# Fitting an antibody to a DUF910 protein

A surface that mixes charged, aromatic and aliphatic side chains poses a chemical problem: a binder must cover the oily groups without burying polar ones unpartnered. An antibody Fv faced such a surface, built from helices, loops and a short strand, on a DUF910 domain-containing protein from Bacillales. All structures and binding outcomes here were predicted by computer, not measured.

Target sequence: MKTLFEVKQLLKQYGAFIYTRDLDADMQLMQMEMEELHRLGLIERGEFQQAMLVLKREQRAAKMGERAND

Starting antibody: VH: QVQLKQSGAELMKPGASVKISCKATGYTFYDKYIEWVKQRPGHGLEWIGEIDTGKGDTNYNEKFKGKATLTADTSSNTAYMQLSSLTSEDSAVYYCARGGIIVSILLGIYETGFWGQGTSVTVSS VL: DIQLTQSPASLSASVGETVTITCRASGNIEDDLAWYQQKQGKSPQLLVYNADFLADGVPSRFSGSGSGTQYSLKINSLQPEDFGNYYCQHLYTLPYTFGGGTKLELK

Predicted complex (target, then binder):
């Protein structure tokens, strides 16, 4: 699992779709969803860790872009 | 429950300007952008642009740059669209909308976007 | 800009028929496609989001499908209330353009 699209496809399998066009907020909400899926044992630790790395990377990029524009 | 209430119909003369309002009420998890859409009779839907109601940042469809100007007043939760130099081509129904979607069965969240009721602008010939 | 080509532009059908409307994108939109129904004199109403998620309250006779650049809306067993206009919209990159629309009329 390497891309945001793949993370979104995993979330879709569990009935989640998040699109607010606030990229930082979207990444936070997706992380919350992933954490709950892992807590409930619906996804394995390896898949959870890979998805969280993708989401945190995308969130960092969004915050850096936001700070650069301020 | 979010609602978008638009200002009433406008009958305008060519060359004039008009300003349409869109007031948001109610609670929503998503509140960043208000979008604007044009619909002429016999023509489909055209996306005009969007405004971040908190920061005032805008994104326009290039087709509408110079025609439409988007502003917002965060204290009243109201977005505005001004159309300048009106012609008969500007006669249309104009919608504001919130297009954000947050669905999580697991967390029990279901928010899909809302559309205003539309504002008819008629430019007399 | 990504263009959406919606087909057909108009369609006549009878109650009880099954119809399919298509939406082709000029580039990959990664399932970021919505379908709307608009009845005369009303605001558009969301039917489908993310290509195949049915919006709450939409009858199960509606279904979305597709991926990449090709997407479809299928309406099984048409009902009288299904006649009207249908639009696709992509939500992938600015500007968030609409397809040209499909007018669905009673035959």
């Amino acid at each position: 699992m390497k891309t945001l699209f793949e993370v979104k496809q995993l979330l879709k399998q569990y009935g989640a779709f998040i699109y607010t066009r606030d990229l930082d907020a979207d990444m936070q909400l997706m992380q919350m969803e992933m954490e709950e899926l892992h807590r409930l044992g619906l996804i394995e630790r390896g898949e959870f860790q890979q998805a969280m790395l993708v989401l945190k990377r995308e969130q960092r990029a969004a915050k850096m872009g936001e700070r650069a524009n301020d | 429950q979010v609602q978008l209430k638009q200002s009433g119909a406008e009958l305008m003369k060519p060359g004039a300007s008009v300003k349409i309002s869109c007031k948001a009420t109610g609670y929503t998890f998503y509140d960043k952008y208000i979008e604007w859409v044009k619909q002429r009779p016999g023509h489909g839907l055209e996306w005009i642009g969007e405004i971040d109601t908190g920061k005032g940042d805008t994104n326009y469809n290039e087709k509408f740059k110079g025609k439409a100007t988007l502003t917002a007043d965060t204290s009243s939760n109201t977005a505005y669209m001004q159309l300048s130099s009106l012609t008969s081509e500007d006669s249309a129904v104009y919608y504001c909308a919130r297009g954000g979607i947050i669905v999580s069965i697991l967390l029990g969240i279901y928010e899909t976007g809302f559309w205003g009721q539309g504002t008819s602008v008629t430019v007399s010939s | 800009d990504i263009q959406l080509t919606q087909s057909p532009a108009s369609l006549s059908a009878s109650v009880g028929e099954t119809v399919t409307i298509t939406c082709r994108a000029s580039g990959n939109i990664e399932d970021d496609l919505a379908w709307y129904q608009q009845k005369q004199g009303k605001s558009p109403q969301l039917l489908v989001y993310n290509a195949d998620f049915l919006a709450d309250g939409v009858p199960s006779r509606f279904s979305g499908s597709g991926s990449g650049t090709q997407y479809s809306l299928k309406i099984n067993s048409l009902q009288p209330e299904d006649f009207g206009n249908y639009y696709c919209q992509h939500l992938y990159t600015l500007p968030y353009t609409f397809g040209g629309g499909t007018k669905l009329e009673l035959k």

The prefixes H: and L: mark heavy- and light-chain residues; unprefixed residues belong to the target. Numbering is sequential along each chain.

Initially, H:Ile101 and H:Val103 of CDR-H3 paired backbone to backbone with the target strand at Tyr19 and Phe17. H:Glu35 and H:Glu50 formed salt bridges with Arg21, as L:Asp52 did with Lys12. Each variant was built on, and compared with, the best design so far, called the current lead.

## 1. H:Y33F and L:D32N

H:Tyr33 rested against Arg21, while L:Asp32 only grazed Phe17. Removing the hydroxyl from one and the charge from the other put this variant behind in the prediction. H:Phe33 still met Arg21, and L:Asn32 had no stable contact, differences too small to explain the setback.

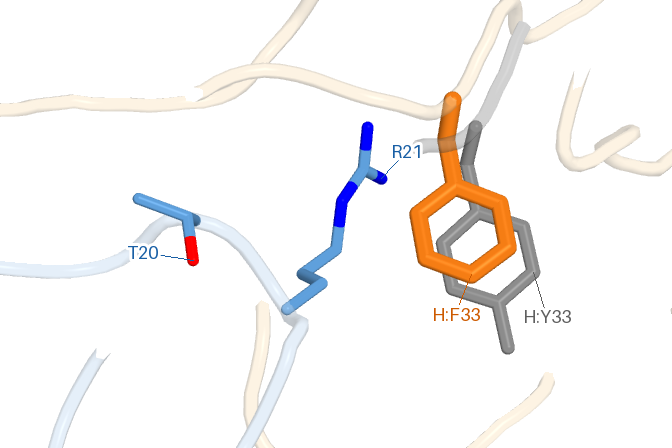
H:Y33F near Thr20 and Arg21, with the old side chain gray, the new one orange and target residues blue. These views use one predicted model apiece and draw its polar contacts as dashes; the description keeps to bonds found in a majority of the models.

## 2. H:V103S and H:L107I

H:Val103 shared a backbone hydrogen bond with Phe17, and H:Leu107 brushed Glu33. The variant came out far behind, and the model could not place it reliably. Serine favors an extended backbone less than valine does, which may have weakened strand pairing, although either swap could have been responsible.

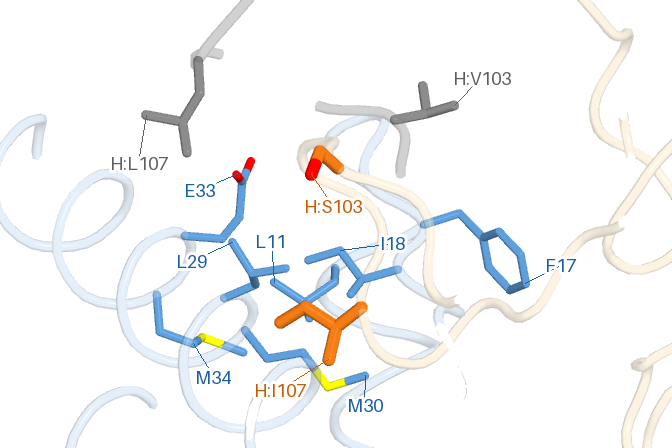
H:V103S and H:L107I overlaid on the lead's pose, with Phe17, Ile18 and Glu33.

## 3. H:Y30I and L:D31R

H:Tyr30 lay against Thr20 and hydrogen-bonded to its backbone; L:Asp31 touched Phe5. In the prediction, this pair fell behind. H:Ile30, lacking a hydroxyl, hardly reached Thr20, L:Arg31 found no lasting partner, and the H:Glu50 bridge to Arg21 disappeared. Arginine may also have been unwelcome near the target's lysines.

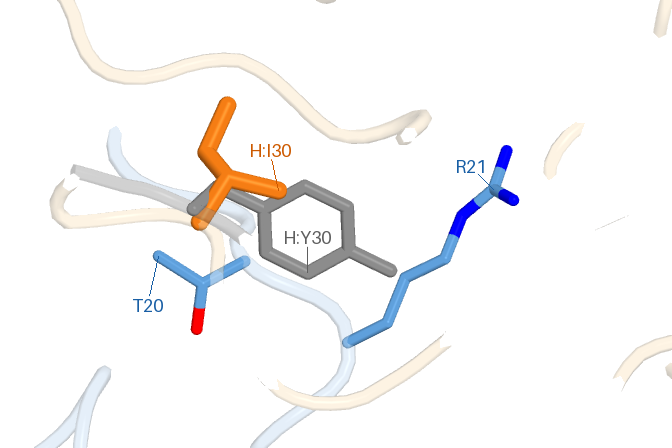
H:Y30I beside Thr20 and Arg21.

## 4. H:L106F and L:N50Y

H:Leu106 sat against helix residues Glu36 and Leu37. In CDR-L2, L:Asn50 touched Phe17 and made a backbone hydrogen bond with Lys12. The variant came out ahead in the prediction and became the current lead.

H:Phe106 lay along Met32, Glu33 and Glu36, with a backbone hydrogen bond to Glu33. L:Tyr50 preserved the asparagine's contacts, added packing against Lys8 and Lys12, and hydrogen-bonded to Gln9, as L:Asp31 now also did. Tyrosine plausibly suited this spot because its ring can cover lysine's hydrocarbon stem while its hydroxyl serves a polar neighbor. The two contributions were not separated.

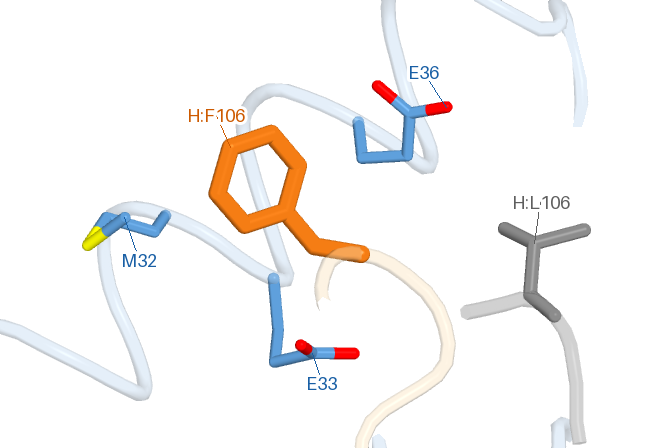
H:L106F with Met32, Glu33 and Glu36, the earlier binder overlaid on the variant's pose.

## 5. H:E35D and H:I105P

In the current lead, H:Glu35 no longer held a steady contact, while H:Ile105 touched Tyr14 and made a backbone hydrogen bond to Glu33. The prediction placed this variant ahead, and both swaps were carried forward.

H:Asp35 restored the bridge to Arg21, and H:Pro105 settled against Gly15 and Ala16. Proline cannot donate a backbone hydrogen bond, but H:Leu107 now made one to Glu33. H:Phe106 reached Leu42, although H:Ser104 lost its bond to Glu33. Proline may have steadied a useful loop shape, or the restored charge pair may have mattered more.

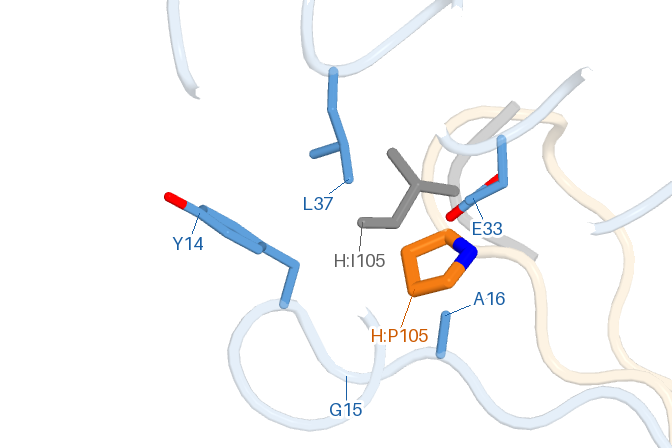
H:I105P among Tyr14, Gly15, Ala16 and Glu33.

## 6. H:I102T and L:F53V

H:Ile102 contacted Thr20 and Leu29, and L:Phe53 spanned Lys12, Gly15, Ala16 and Phe17. These swaps left the variant far behind in the prediction. H:Thr102 made only glancing contacts, L:Val53 retained just Phe17, and two backbone bonds to Glu33 vanished. Reduced nonpolar coverage was a likely cause.

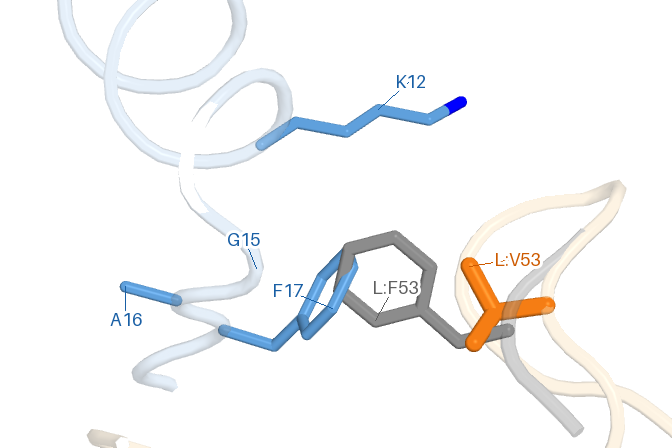
L:F53V with Lys12, Gly15, Ala16 and Phe17.

## 7. H:F106K and L:Y50H

H:Phe106 nestled against Glu33, Leu37, Leu40 and Leu42; L:Tyr50 hydrogen-bonded to Gln9 and Lys12 while covering Lys12 and Phe17. The variant came out far behind. H:Lys106 stayed on the helix but missed Leu42, and L:His50 kept the packing without either hydrogen bond. Placing a charge among leucines probably added to the cost.

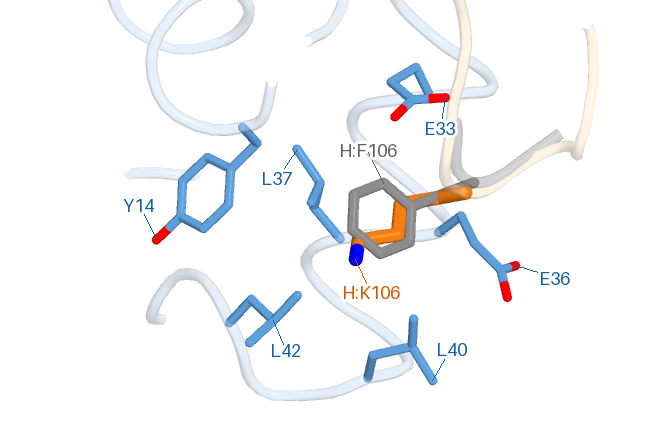
H:F106K near Glu33, Glu36, Leu37, Leu40 and Leu42.

## 8. H:G100D and H:L107I

H:Gly100 skimmed Tyr19 and Thr20. H:Leu107 lay against Met32 and Glu33, with a backbone bond to the latter. Far behind in the prediction, this variant had no dependable binding geometry. H:L107I had now accompanied that result twice, suggesting that branching near the backbone disturbed the loop, though it was never tested alone.

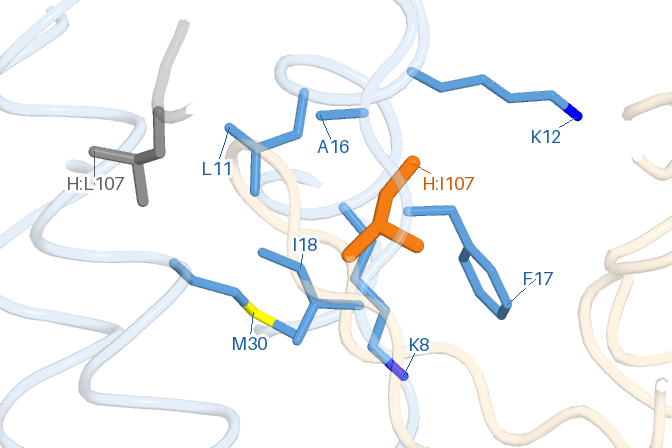
H:L107I overlaid on the lead's pose, with Leu11, Lys12, Phe17 and Ile18.

## 9. H:Y30M and H:V103G

H:Tyr30 leaned on Thr20, and H:Val103 paired with the Phe17 backbone. This combination landed far behind the current lead. Its placement was too uncertain to assign contacts, but glycine's flexibility could have loosened the strand pairing, and losing the tyrosine may have contributed.

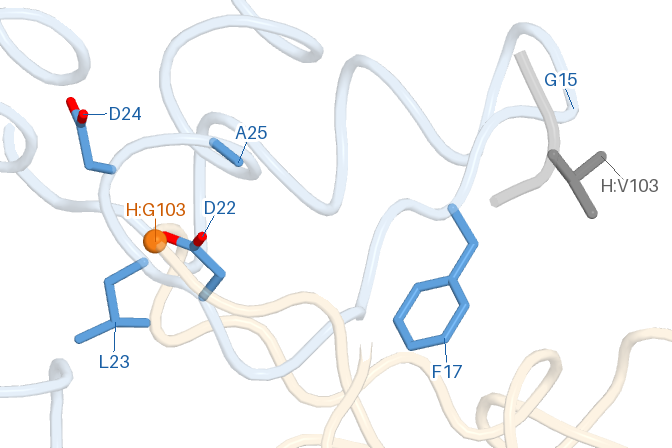
H:V103G overlaid on the lead's pose, with Gly15, Phe17 and Asp22.

## 10. L:D32R and L:Y50L

L:Asp32 lightly touched Lys8 and Phe17, while L:Tyr50 engaged Gln9, Lys12 and Phe17. The prediction put the variant far behind. The antibody shifted, with L:Arg32 reaching Asn69 and Asp70 and L:Leu50 keeping only Phe17. L:Asp31 lost its links to Gln9 and Lys12. Both charge reversal and the missing tyrosine may have dislodged the light chain from this helix.

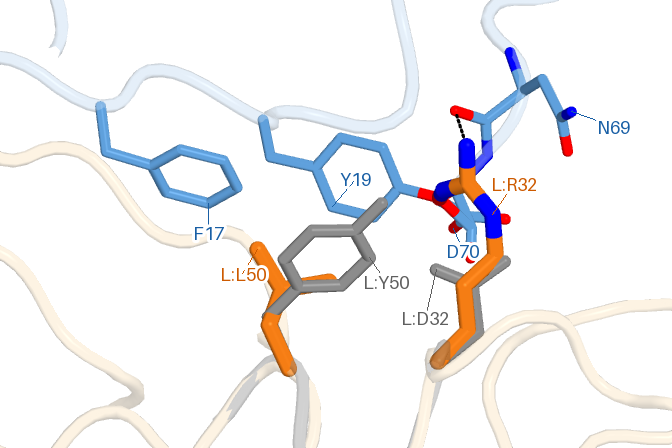
L:D32R and L:Y50L with Phe17, Tyr19, Asn69 and Asp70, the earlier binder overlaid on the variant's pose.

## 11. L:Y50K and L:L91V

L:Tyr50 contacted Gln9, Lys12 and Phe17, and L:Leu91 in CDR-L3 rested on Tyr19. Swapping both left the variant behind. L:Lys50 touched only Phe17, the shorter L:Val91 scarcely reached Tyr19, and L:Asp31 again lost its polar partners. As before, removing the tyrosine seemed to loosen contact around Lys12.

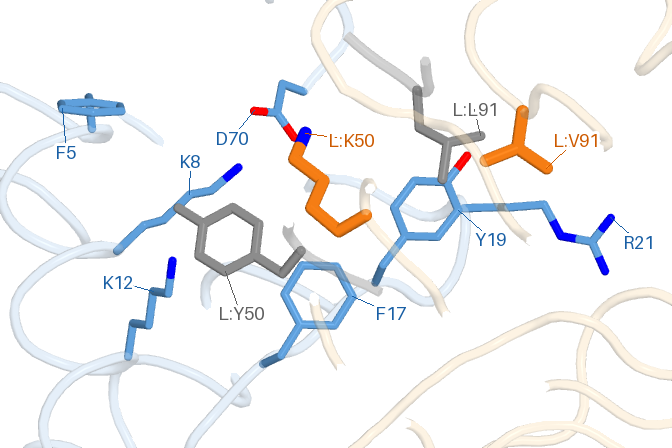
L:Y50K and L:L91V with Lys8, Lys12, Phe17 and Tyr19.

## 12. H:V103F and L:D52Q

H:Val103 bonded to the Phe17 backbone, and L:Asp52 formed a salt bridge with Lys12. In the prediction, the variant finished far behind. H:Phe103 preserved the backbone bond, whereas L:Gln52 offered Lys12 a neutral hydrogen bond and packing. Nearby L:Tyr50 and L:Phe53 shed contacts, which pointed toward the lost charge without clearing the bulkier ring.

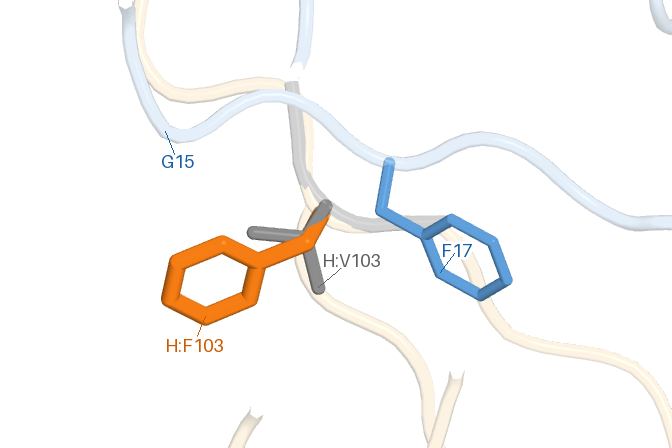
H:V103F beside Gly15 and Phe17.

## 13. H:D31K and H:F106Y

H:Asp31 had no stable contact, while H:Phe106 occupied the leucine patch beside Glu33. The variant came out about level, so the current lead stayed. H:Lys31 remained unengaged, and H:Tyr106 kept the ring's contacts while adding Glu36. The patch apparently tolerated an extra hydroxyl.

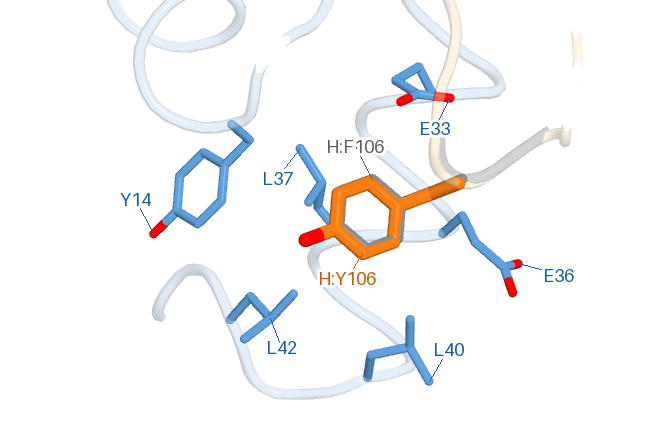
H:F106Y with Glu33, Glu36, Leu37, Leu40 and Leu42.

## 14. H:N59W and H:S104N

Both original residues made faint contacts, H:Asn59 with Arg67 and H:Ser104 with Ile18 and Glu33. Enlarging them put the variant behind in the prediction. Yet H:Trp59 lay against Arg67 and Asn69, and H:Asn104 pressed on Ile18 and Glu33 and hydrogen-bonded to the Leu29 backbone. These added contacts did not explain the result.

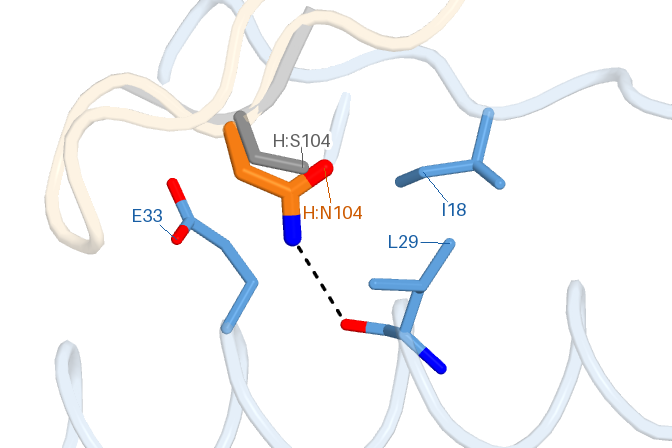
H:S104N among Ile18, Leu29 and Glu33.

## 15. H:D35E and L:Y50N

H:Asp35 paired with Arg21, and L:Tyr50 met Gln9, Lys12 and Phe17. With both starting residues restored, the variant came out behind. H:Glu35 maintained the salt bridge, but L:Asn50 lacked the Gln9 bond and Lys12 packing, and L:Asp31 lost its bridge to Lys12. The light-chain swap therefore seemed the likelier cause.

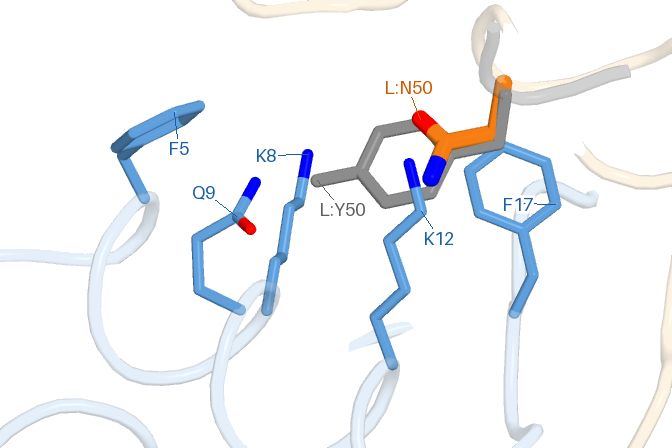
L:Y50N with Lys8, Gln9, Lys12 and Phe17.

## 16. H:G100N and L:Y96W

H:Gly100 grazed Tyr19 and Thr20, while L:Tyr96 lay against Arg21 and hydrogen-bonded to Arg67. This variant came out ahead in the prediction and became the current lead.

H:Asn100 remained marginal, and L:Trp96 kept the Arg21 contact without the Arg67 bond. Elsewhere, L:Asp32 gained a salt bridge to Lys8, L:Leu91 reached Phe17 and H:Phe106 met Tyr14. A broader ring beside arginine, or a subtle resettling of the loops, may have helped; neither swap could be credited alone.

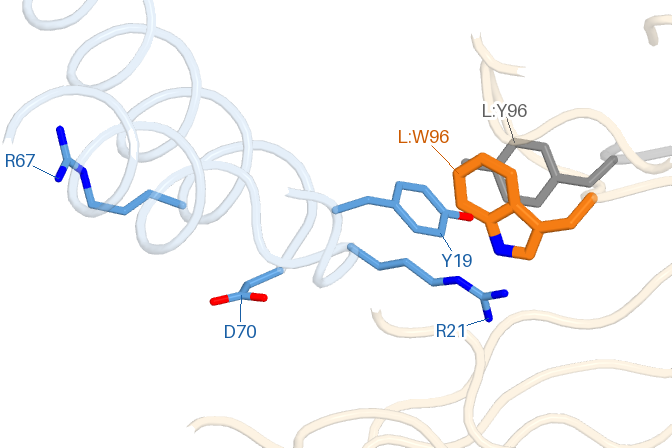
L:Y96W with Tyr19, Arg21, Arg67 and Asp70.

## The resulting design

Variant 16 was the overall best, far ahead of the starting antibody in the prediction and with a confidently modelled interface. It carried H:E35D, H:G100N, H:I105P, H:L106F, L:N50Y and L:Y96W.

Final sequence: VH: QVQLKQSGAELMKPGASVKISCKATGYTFYDKYIDWVKQRPGHGLEWIGEIDTGKGDTNYNEKFKGKATLTADTSSNTAYMQLSSLTSEDSAVYYCARGNIIVSPFLGIYETGFWGQGTSVTVSS VL: DIQLTQSPASLSASVGETVTITCRASGNIEDDLAWYQQKQGKSPQLLVYYADFLADGVPSRFSGSGSGTQYSLKINSLQPEDFGNYYCQHLYTLPWTFGGGTKLELK

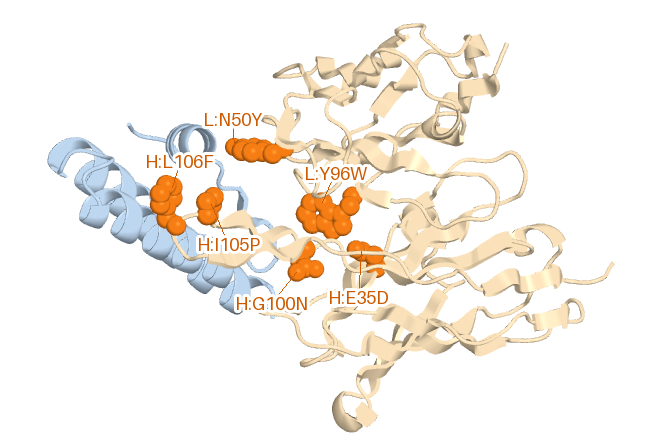
The final complex, with the target pale blue, the binder pale orange and side chains changed from the start as orange spheres.

## What this target wants from a binder

At the center, the predictions favored a CDR-H3 backbone paired with Phe17 and Tyr19, carried by the branched, nonpolar run of H:Ile101, H:Ile102 and H:Val103. Beyond it, they favored H:Pro105 against Gly15 and Ala16, an aromatic ring at H:106 against Leu37, Leu40 and Leu42, and H:Leu107 beside Met32 and Glu33.

Around the target's positive charges, the preferred designs combined acids with rings. Arg21 was met by H:Asp35 and H:Glu50, together with H:Tyr33 and L:Trp96. The Lys8 and Lys12 region was met by L:Asp31, L:Asp32 and L:Asp52, with L:Tyr50 and L:Phe53 also covering Phe17. Every variant that replaced L:Tyr50 fell behind.

Because swaps came in pairs, individual preferences remained inferences. With that caution, the predictions argued against placing positive charges near these lysines or the leucine patch, neutralizing L:Asp52, removing contacting rings such as H:Tyr30, and replacing H:Val103 or putting isoleucine at H:107. Extra contacts alone did not ensure better predicted binding.